Fitting a helical minibinder to a Bacteroidales zinc D-Ala-D-Ala carboxypeptidase

This site on the zinc D-Ala-D-Ala carboxypeptidase from Bacteroidales mixes greasy leucine and methionine side chains with polar amides and stretches of loop. A binder has to cover the nonpolar surface closely without leaving buried polar groups short of hydrogen-bond partners. All structures and outcomes here are computed, and none has been checked by experiment.

Target sequence: MTPNFPLAELLRSPTAQFHSVSNLPGMDELNALMDLAVYLLQPLRNAAGCPVTVTSGYRSPQLNKIVNGAKNSQHMKGQAADCTAPCGADRLLDILQSLNIPFDQAILYRKRNFLHLSYNPSNNRRQIIIKK

Starting minibinder, 70 residues: QNVTKQDYEDFFIVLRLYRQLLKRLEKVEKKLASGKGKDEKKLKKEIAQIEKNIQVVLDEIAELFDYIFN

A model of the two together, with the target as the first chain:
């Protein structure tokens, strides 16, 4: 069983390593990653009963540019993670709603079967967006 | 989970170190960008070493955080 949502997983970026670019959060972003792990991702993993894998966590501004991320991406703020799981992204979203787990934005990508999740303690909108 | 007072103290120590290293990195980066440092190669080498030290401390932060809070 793989440990889910260690801070290291949110900080790890094979893409940054491949491009030899720095991916080091500032203090605000590190604190945001800790909040994301404790209040959103760990409760989700506990309830899912299966491995929830972070495929993209923190992105430095350099990394975000390389992956053509949005200019104001919450990944750059340490507030977002893209997740996959064997149980499916649809199921992860259902769990979030059923257990009232806090989130700012949840974007379900149906064809790619992953869930983009964000956590912002000053403004958790619980916004749901469904994409093909 | 047998998290002790010492574990929390260790965690805050490494967080403080991380903040200090980030501040030092910023200072050296500004010096390189200004051109006033004179030795671009020496400054780039210093930045690389600071970034390596930051990665070591960040790994420790993640390990302690996972132990304490997960």
């Amino acid at each position: 069983m793989t440990p889910n949502f260690p801070l290291a997983e949110l900080l790890r970026s094979p893409t940054a390593q491949f491009h030899s670019v720095s991916n080091l959060p500032g203090m605000d972003e590190l604190n945001a990653l800790m909040d994301l792990a404790v209040y959103l991702l760990q409760p989700l993993r506990n309830a899912a009963g299966c491995p929830v894998t972070v495929t993209s966590g923190y992105r430095s501004p350099q990394l975000n540019k390389i992956v053509n991320g949005a200019k104001n991406s919450q990944h750059m703020k340490g507030q977002a993670a893209d997740c996959t799981a064997p149980c499916g992204a649809d199921r992860l979203l259902d769990i979030l709603q059923s257990l009232n787990i806090p989130f700012d934005q949840a974007i379900l990508y149906r064809k790619r079967n992953f869930l983009h999740l964000s956590y912002n303690p000053s403004n958790n909108r619980r916004q749901i967006i469904i994409k093909k | 989970q047998n998290v002790t007072k010492q574990d929390y103290e260790d965690f805050f120590i490494v967080l403080r170190l991380y903040r200090q290293l980030l501040k030092r990195l910023e200072k050296v980066e500004k010096k390189l960008a200004s051109g006033k440092g004179k030795d671009e190669k020496k400054l780039k080498k210093e930045i690389a070493q600071i970034e390596k030290n930051i990665q070591v401390v960040l790994d420790e932060i993640a390990e302690l955080f996972d132990y304490i809070f997960n």

The starting design is the first lead, and each mutant is made from, and compared with, the current lead. Binder helix 1 places F11 on target M34 and groups Y18, R19 and L22 around target M27. Helix 2 runs from E51 and I54 on target L24 to A62 and F65 on target L7. Residues belong to the binder unless marked as the target's.

1. L15F/E51L scores far below the current lead. Beforehand, L15 on helix 1 only grazes target M27, L30 and M34, while E51 rests on target L24. The mutant has no reliable predicted placement, so there are no new contacts to show whether the added ring or the lost charge is responsible.

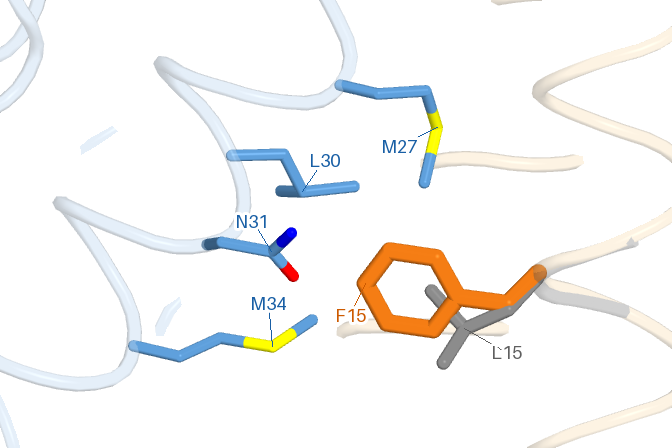
L15F is overlaid on the earlier pose, with the old side chain in gray, the new one in orange and target M27, L30, N31 and M34 in blue. Each close-up shows one of several predicted models, with close polar atoms joined by dashes; only those that persist from model to model count as bonds in the text.

2. E51F/D66M comes out far behind in the prediction. Two acids on helix 2 become hydrophobic: E51 against target L24, and D66, which just brushes target P6. No dependable complex emerges, suggesting that extra grease near this surface is not enough to make a fit.

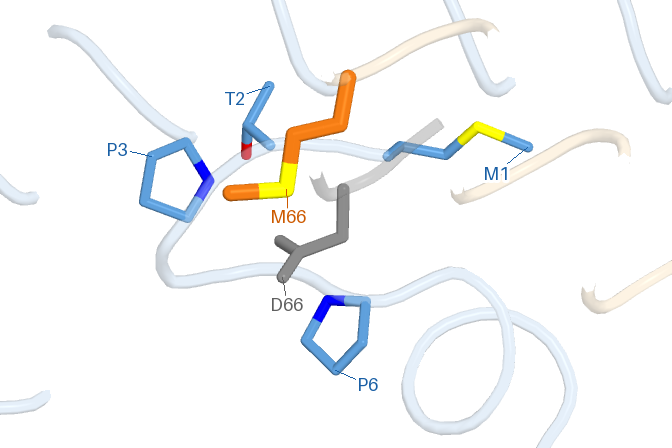
D66M is shown with target M1, T2, P3 and P6.

3. E51Q/F65W/F69L is expected to be a much weaker binder. In the lead, F65 lies against target L7, M34 and V38, and nearby F69 skims target V38. Tryptophan may be too large for that patch, but the mutant's position is uncertain, and E51 and F69 also change.

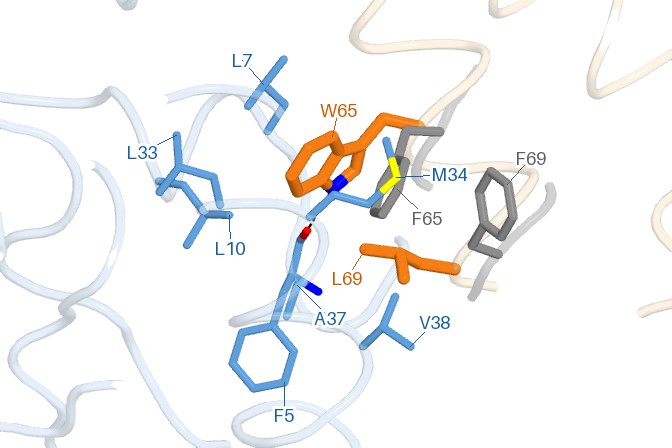
F65W/F69L is shown with target residues including L7, M34, A37 and V38.

4. E51Y/L58F also scores far below the lead, without a trustworthy bound model. L58, midway along helix 2, normally meets target L11 and L30, where a rigid ring might fit poorly. Every mutant that replaces E51 has fared badly, but each carries another substitution, so the glutamate's importance is unproven.

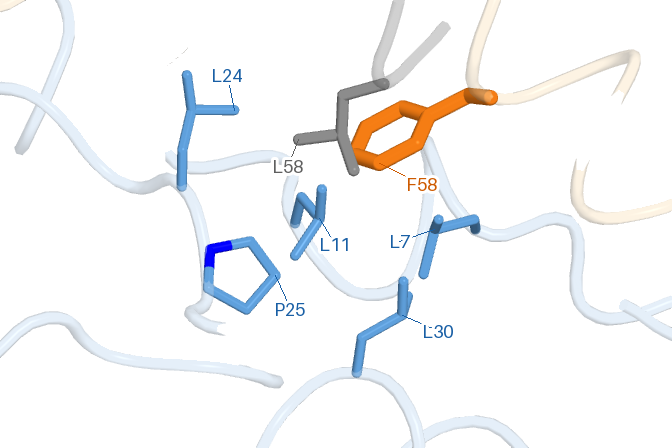
L58F is shown among target L7, L11, L24, P25 and L30.

5. L22F/F65V/D66F falls far behind in the prediction. It enlarges L22, which lies on target G26 and M27, puts a ring near target P6, and shrinks F65. The new contacts cannot be established. Poor results with both valine and tryptophan at 65 are consistent with a preference for phenylalanine, though neither is tested alone.

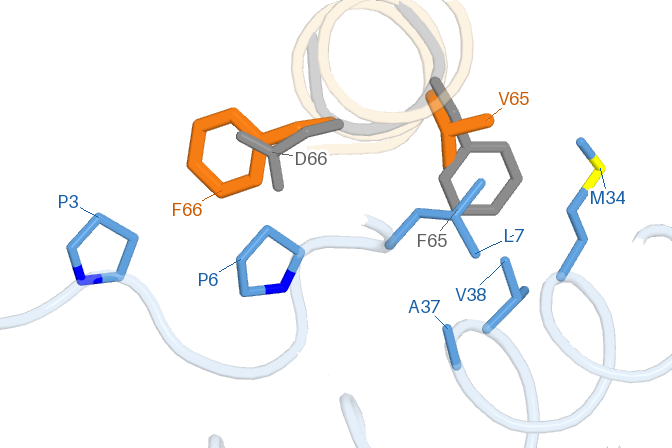
F65V/D66F is overlaid on the earlier pose, beside target P3, P6, L7, M34, A37 and V38.

6. With F11Y/R19Y/F69L, binding is expected to be far weaker. F11 gains a hydroxyl where it meets the nonpolar target M34, R19 trades a flexible chain on target M27 for a ring, and F69 loses its ring near target V38. The prediction settles on no convincing arrangement, leaving the cause open.

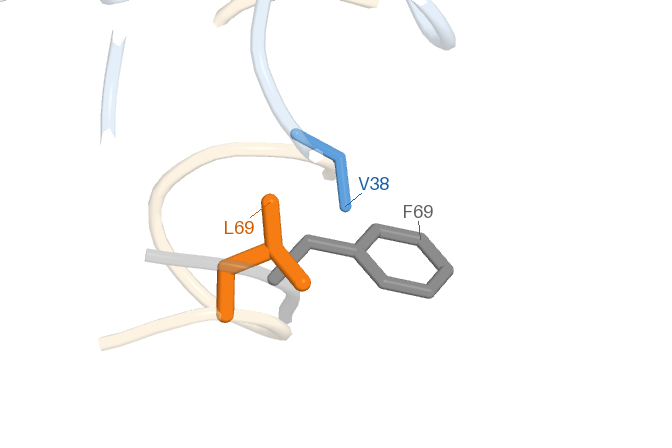
F69L is overlaid on the earlier pose, next to target V38.

7. F11N/A62F scores far lower, so the starting design remains the lead. Asparagine offers target M34 little nonpolar surface, and phenylalanine may not fit where the small A62 approaches target L7 and A8. Both are inferences from the old contacts, since the mutant cannot be placed reliably.

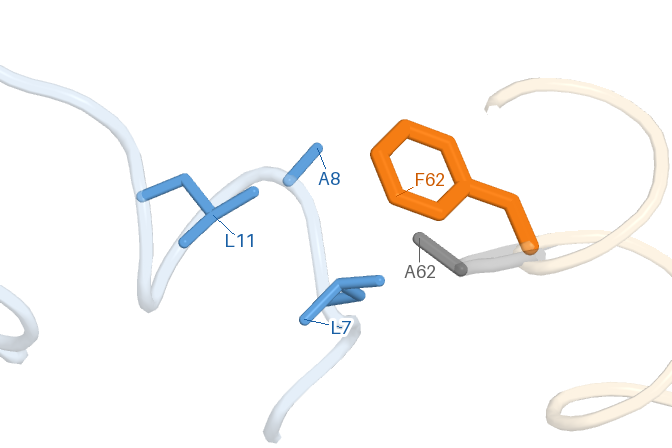
A62F is shown with target L7, A8 and L11.

8. Q55F/I61V/N70E comes out about level and is not kept. On helix 2, F55 settles onto target L24, which Q55 only grazed, while E51 loses that contact. The shorter V61 barely reaches target L30, where I61 rested. At the chain's end, E70 gives up a faint touch on target Q42. Gains and losses may cancel.

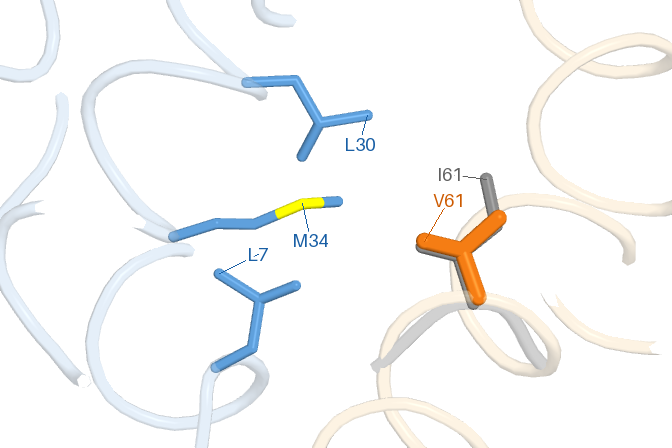
I61V is shown with target L7, L30 and M34.

9. L15R/L22Y/N70Q comes out ahead in the prediction and becomes the current lead. Where L15 made glancing contact, R15 lies along target M27 and hydrogen-bonds to target N31. Y22 covers target L24, P25 and G26, and bonds to the backbone of target L24. Q70 reaches target N4 and F5, hydrogen-bonding to the first through its own backbone and to the backbone of the second. E51 also gains a bond to target S22, although Y18 leaves target M27. The added polar pairing plausibly helps, but no single substitution can be credited.

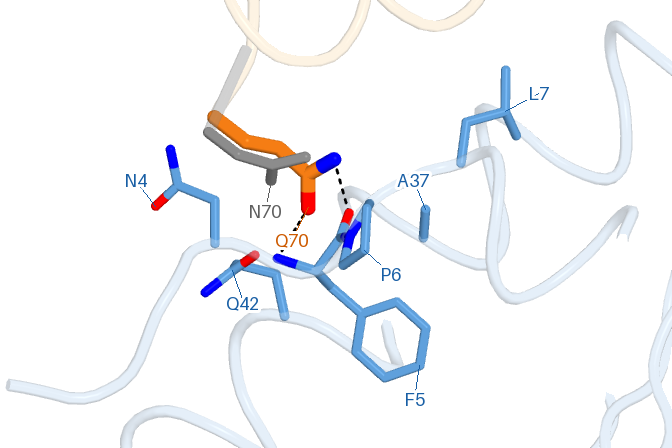
N70Q is shown with target N4, F5, P6, L7, A37 and Q42.

10. R15Y/R19A scores above that lead, and both substitutions carry forward. Y15 keeps the hydrogen bond to target N31 and spreads from target M27 onto target L30 and M34. A ring tipped with a hydroxyl seems well suited to a greasy patch bordered by an amide. A19 still touches target M27, and Y18 regains it, perhaps because there is more room. The gain comes even though Y22 loses its backbone bond and E51 lets go of target S22 and L24.

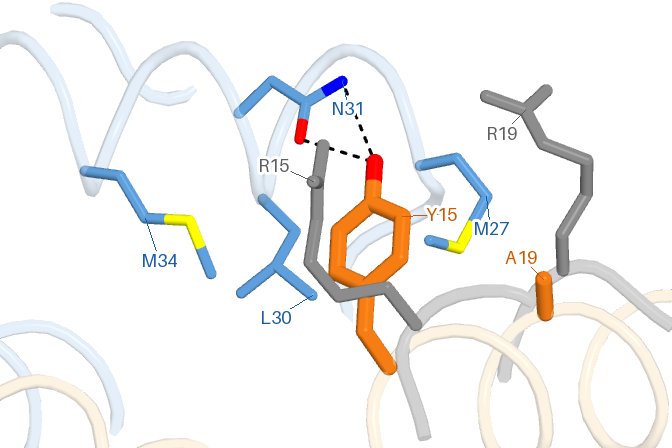
R15Y/R19A is shown with target M27, L30, N31 and M34.

11. Y15Q/L25I is expected to bind much more weakly than the current lead. Q15 retains target M27 and the bond to target N31, but loses target L30 and M34. Farther along helix 1, I25 drops only a slight contact with target L24. Elsewhere, Y18, A62 and D66 lose packing on target M27, A8 and L7 respectively. New contacts from I61 to target L30 and D66 to target P3, plus a restored Y22 backbone bond, do not compensate. The likely lesson is that the ring at 15 supplies something the hydrogen bond alone cannot.

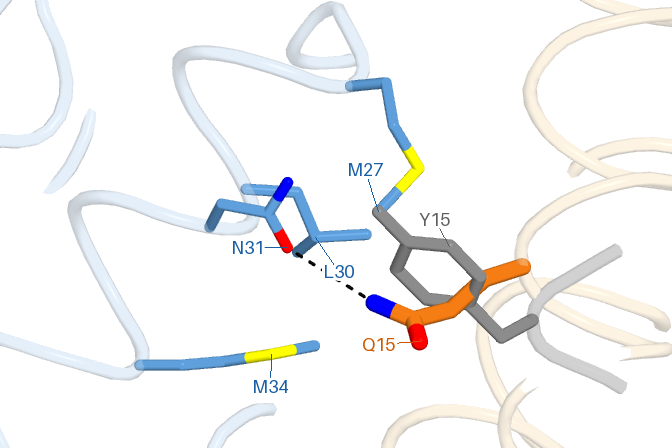
Y15Q is shown with target M27, L30, N31 and M34.

12. I54V/L58Y scores about the same as the lead and is set aside. I54 had rested on target L24, and L58 on target L11 and P25. Neither replacement holds a steady contact, and the binder sits differently on the target. The tie therefore does not show that the original arrangement tolerates these side chains.

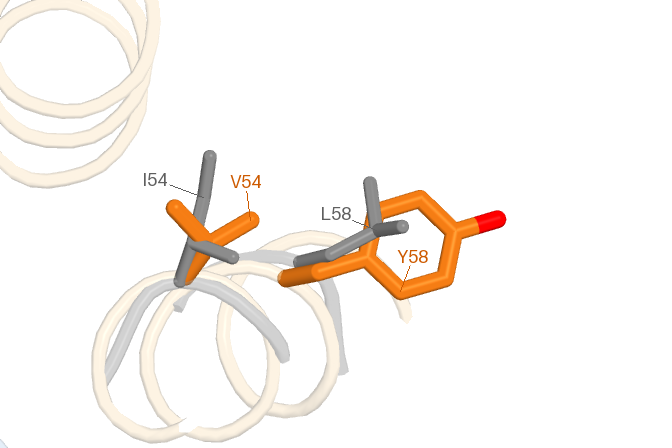
I54V/L58Y is shown with the old binder overlaid on the new pose and no target residue near enough to draw.

13. E29K/K42E leaves the prediction essentially unchanged, and the lead stays. These charge reversals, one on each helix, make no lasting target contact before or after, which probably explains their lack of effect.

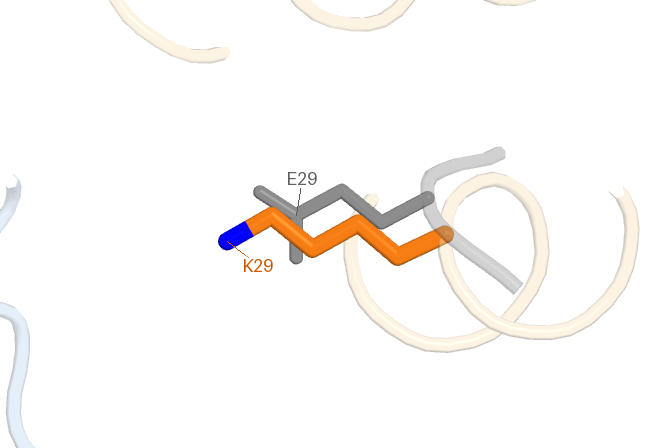
E29K is shown with no target residue near enough to draw.

14. F11L/Y18L/D66V comes out far behind, with no credible predicted complex. In the lead, F11 covers target M34, while Y18 lies on target M27 and L30 and bonds to the backbone of target P25. D66 by now sits against target F5, P6 and L7, bonding to the backbone of target L7 and A8. A carboxylate suits the exposed backbone NH groups at the start of a helix. Leucine and valine side chains cannot make hydrogen bonds, which may explain much of the loss.

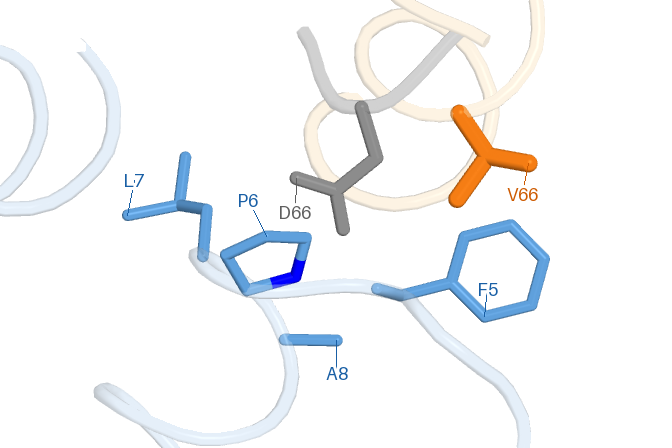
D66V is overlaid on the earlier pose, beside target F5, P6, L7 and A8.

15. Q1S/Y22V/I54M is expected to be a stronger binder and takes over as the lead. V22 touches target G26 and M27, giving up the tyrosine's contacts with target L24 and P25. M54 keeps its position's contact with target L24, and E51 and Q55 join it. A smaller residue at 22 and a flexible methionine may together let helix 2 close around that leucine. Position 1 has no steady contact in either form.

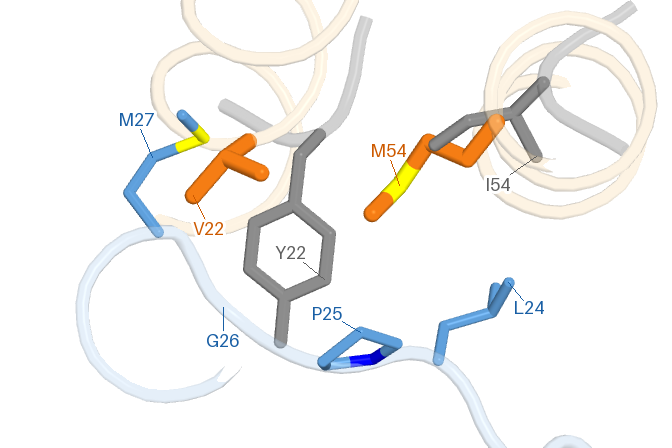
Y22V/I54M is shown with target L24, P25, G26 and M27.

16. Y15G/F65Y/D66P scores far below the current lead and is discarded. Glycine removes the side chain serving target M27, N31 and M34. Y65 adds a hydroxyl to the ring facing target L7, M34 and V38. Proline removes the carboxylate near target L7 and A8 and may distort helix 2. Any of these could hurt, and there is no reliable bound structure to separate them.

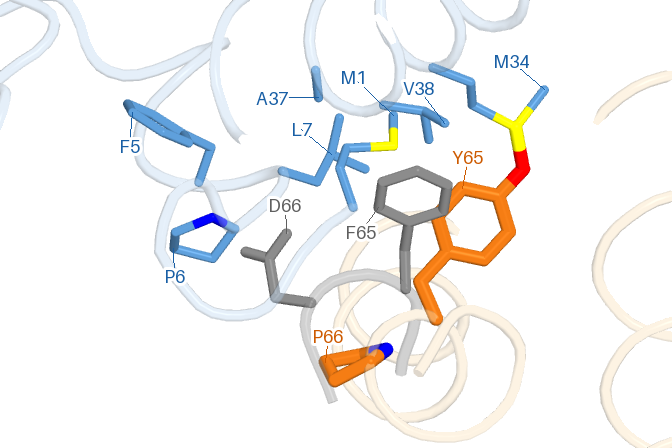
F65Y/D66P is shown with target residues including F5, P6, L7, M34 and V38.

The best design overall is mutant 15, which differs from the start by Q1S/L15Y/R19A/L22V/I54M/N70Q. It comes out far ahead of the starting design in the prediction, and its interface is modelled with confidence.

Final sequence: SNVTKQDYEDFFIVYRLYAQLVKRLEKVEKKLASGKGKDEKKLKKEIAQIEKNMQVVLDEIAELFDYIFQ

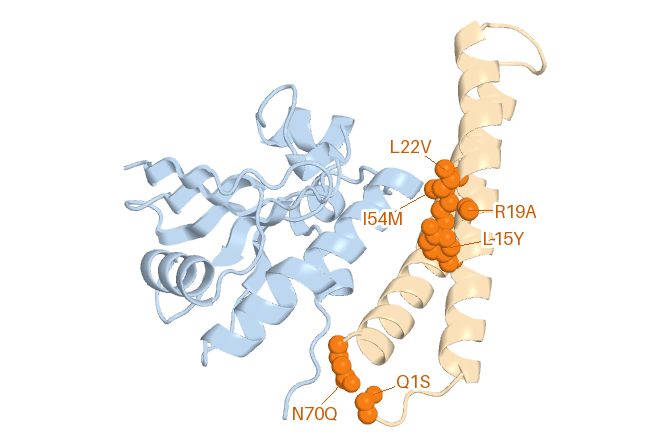
The final complex is shown with the target in pale blue, the binder in pale orange and side chains that differ from the start as orange spheres.

For this target, the predictions favor broad nonpolar coverage with a few well-placed hydrogen bonds. On helix 1, that means F11 on target M34 and tyrosines at 15 and 18, which cover target M27, L30 and M34 while bonding to target N31 and the backbone of target P25. Small side chains at 19 and 22 suffice beside target M27. On helix 2, the favored design has flexible M54 with E51 and Q55 around target L24, aliphatic L58 on target L11, P25 and L30, small A62 by target L7 and A8, and F65 across target L7, M34 and V38. D66 supplies a hydrogen-bond acceptor for the backbone of target L7 and A8. Although the substitutions are only tested in combination, the predictions argue against stripping the rings from 11, 15 or 18, crowding 62, replacing F65, or exchanging D66 for a nonpolar residue.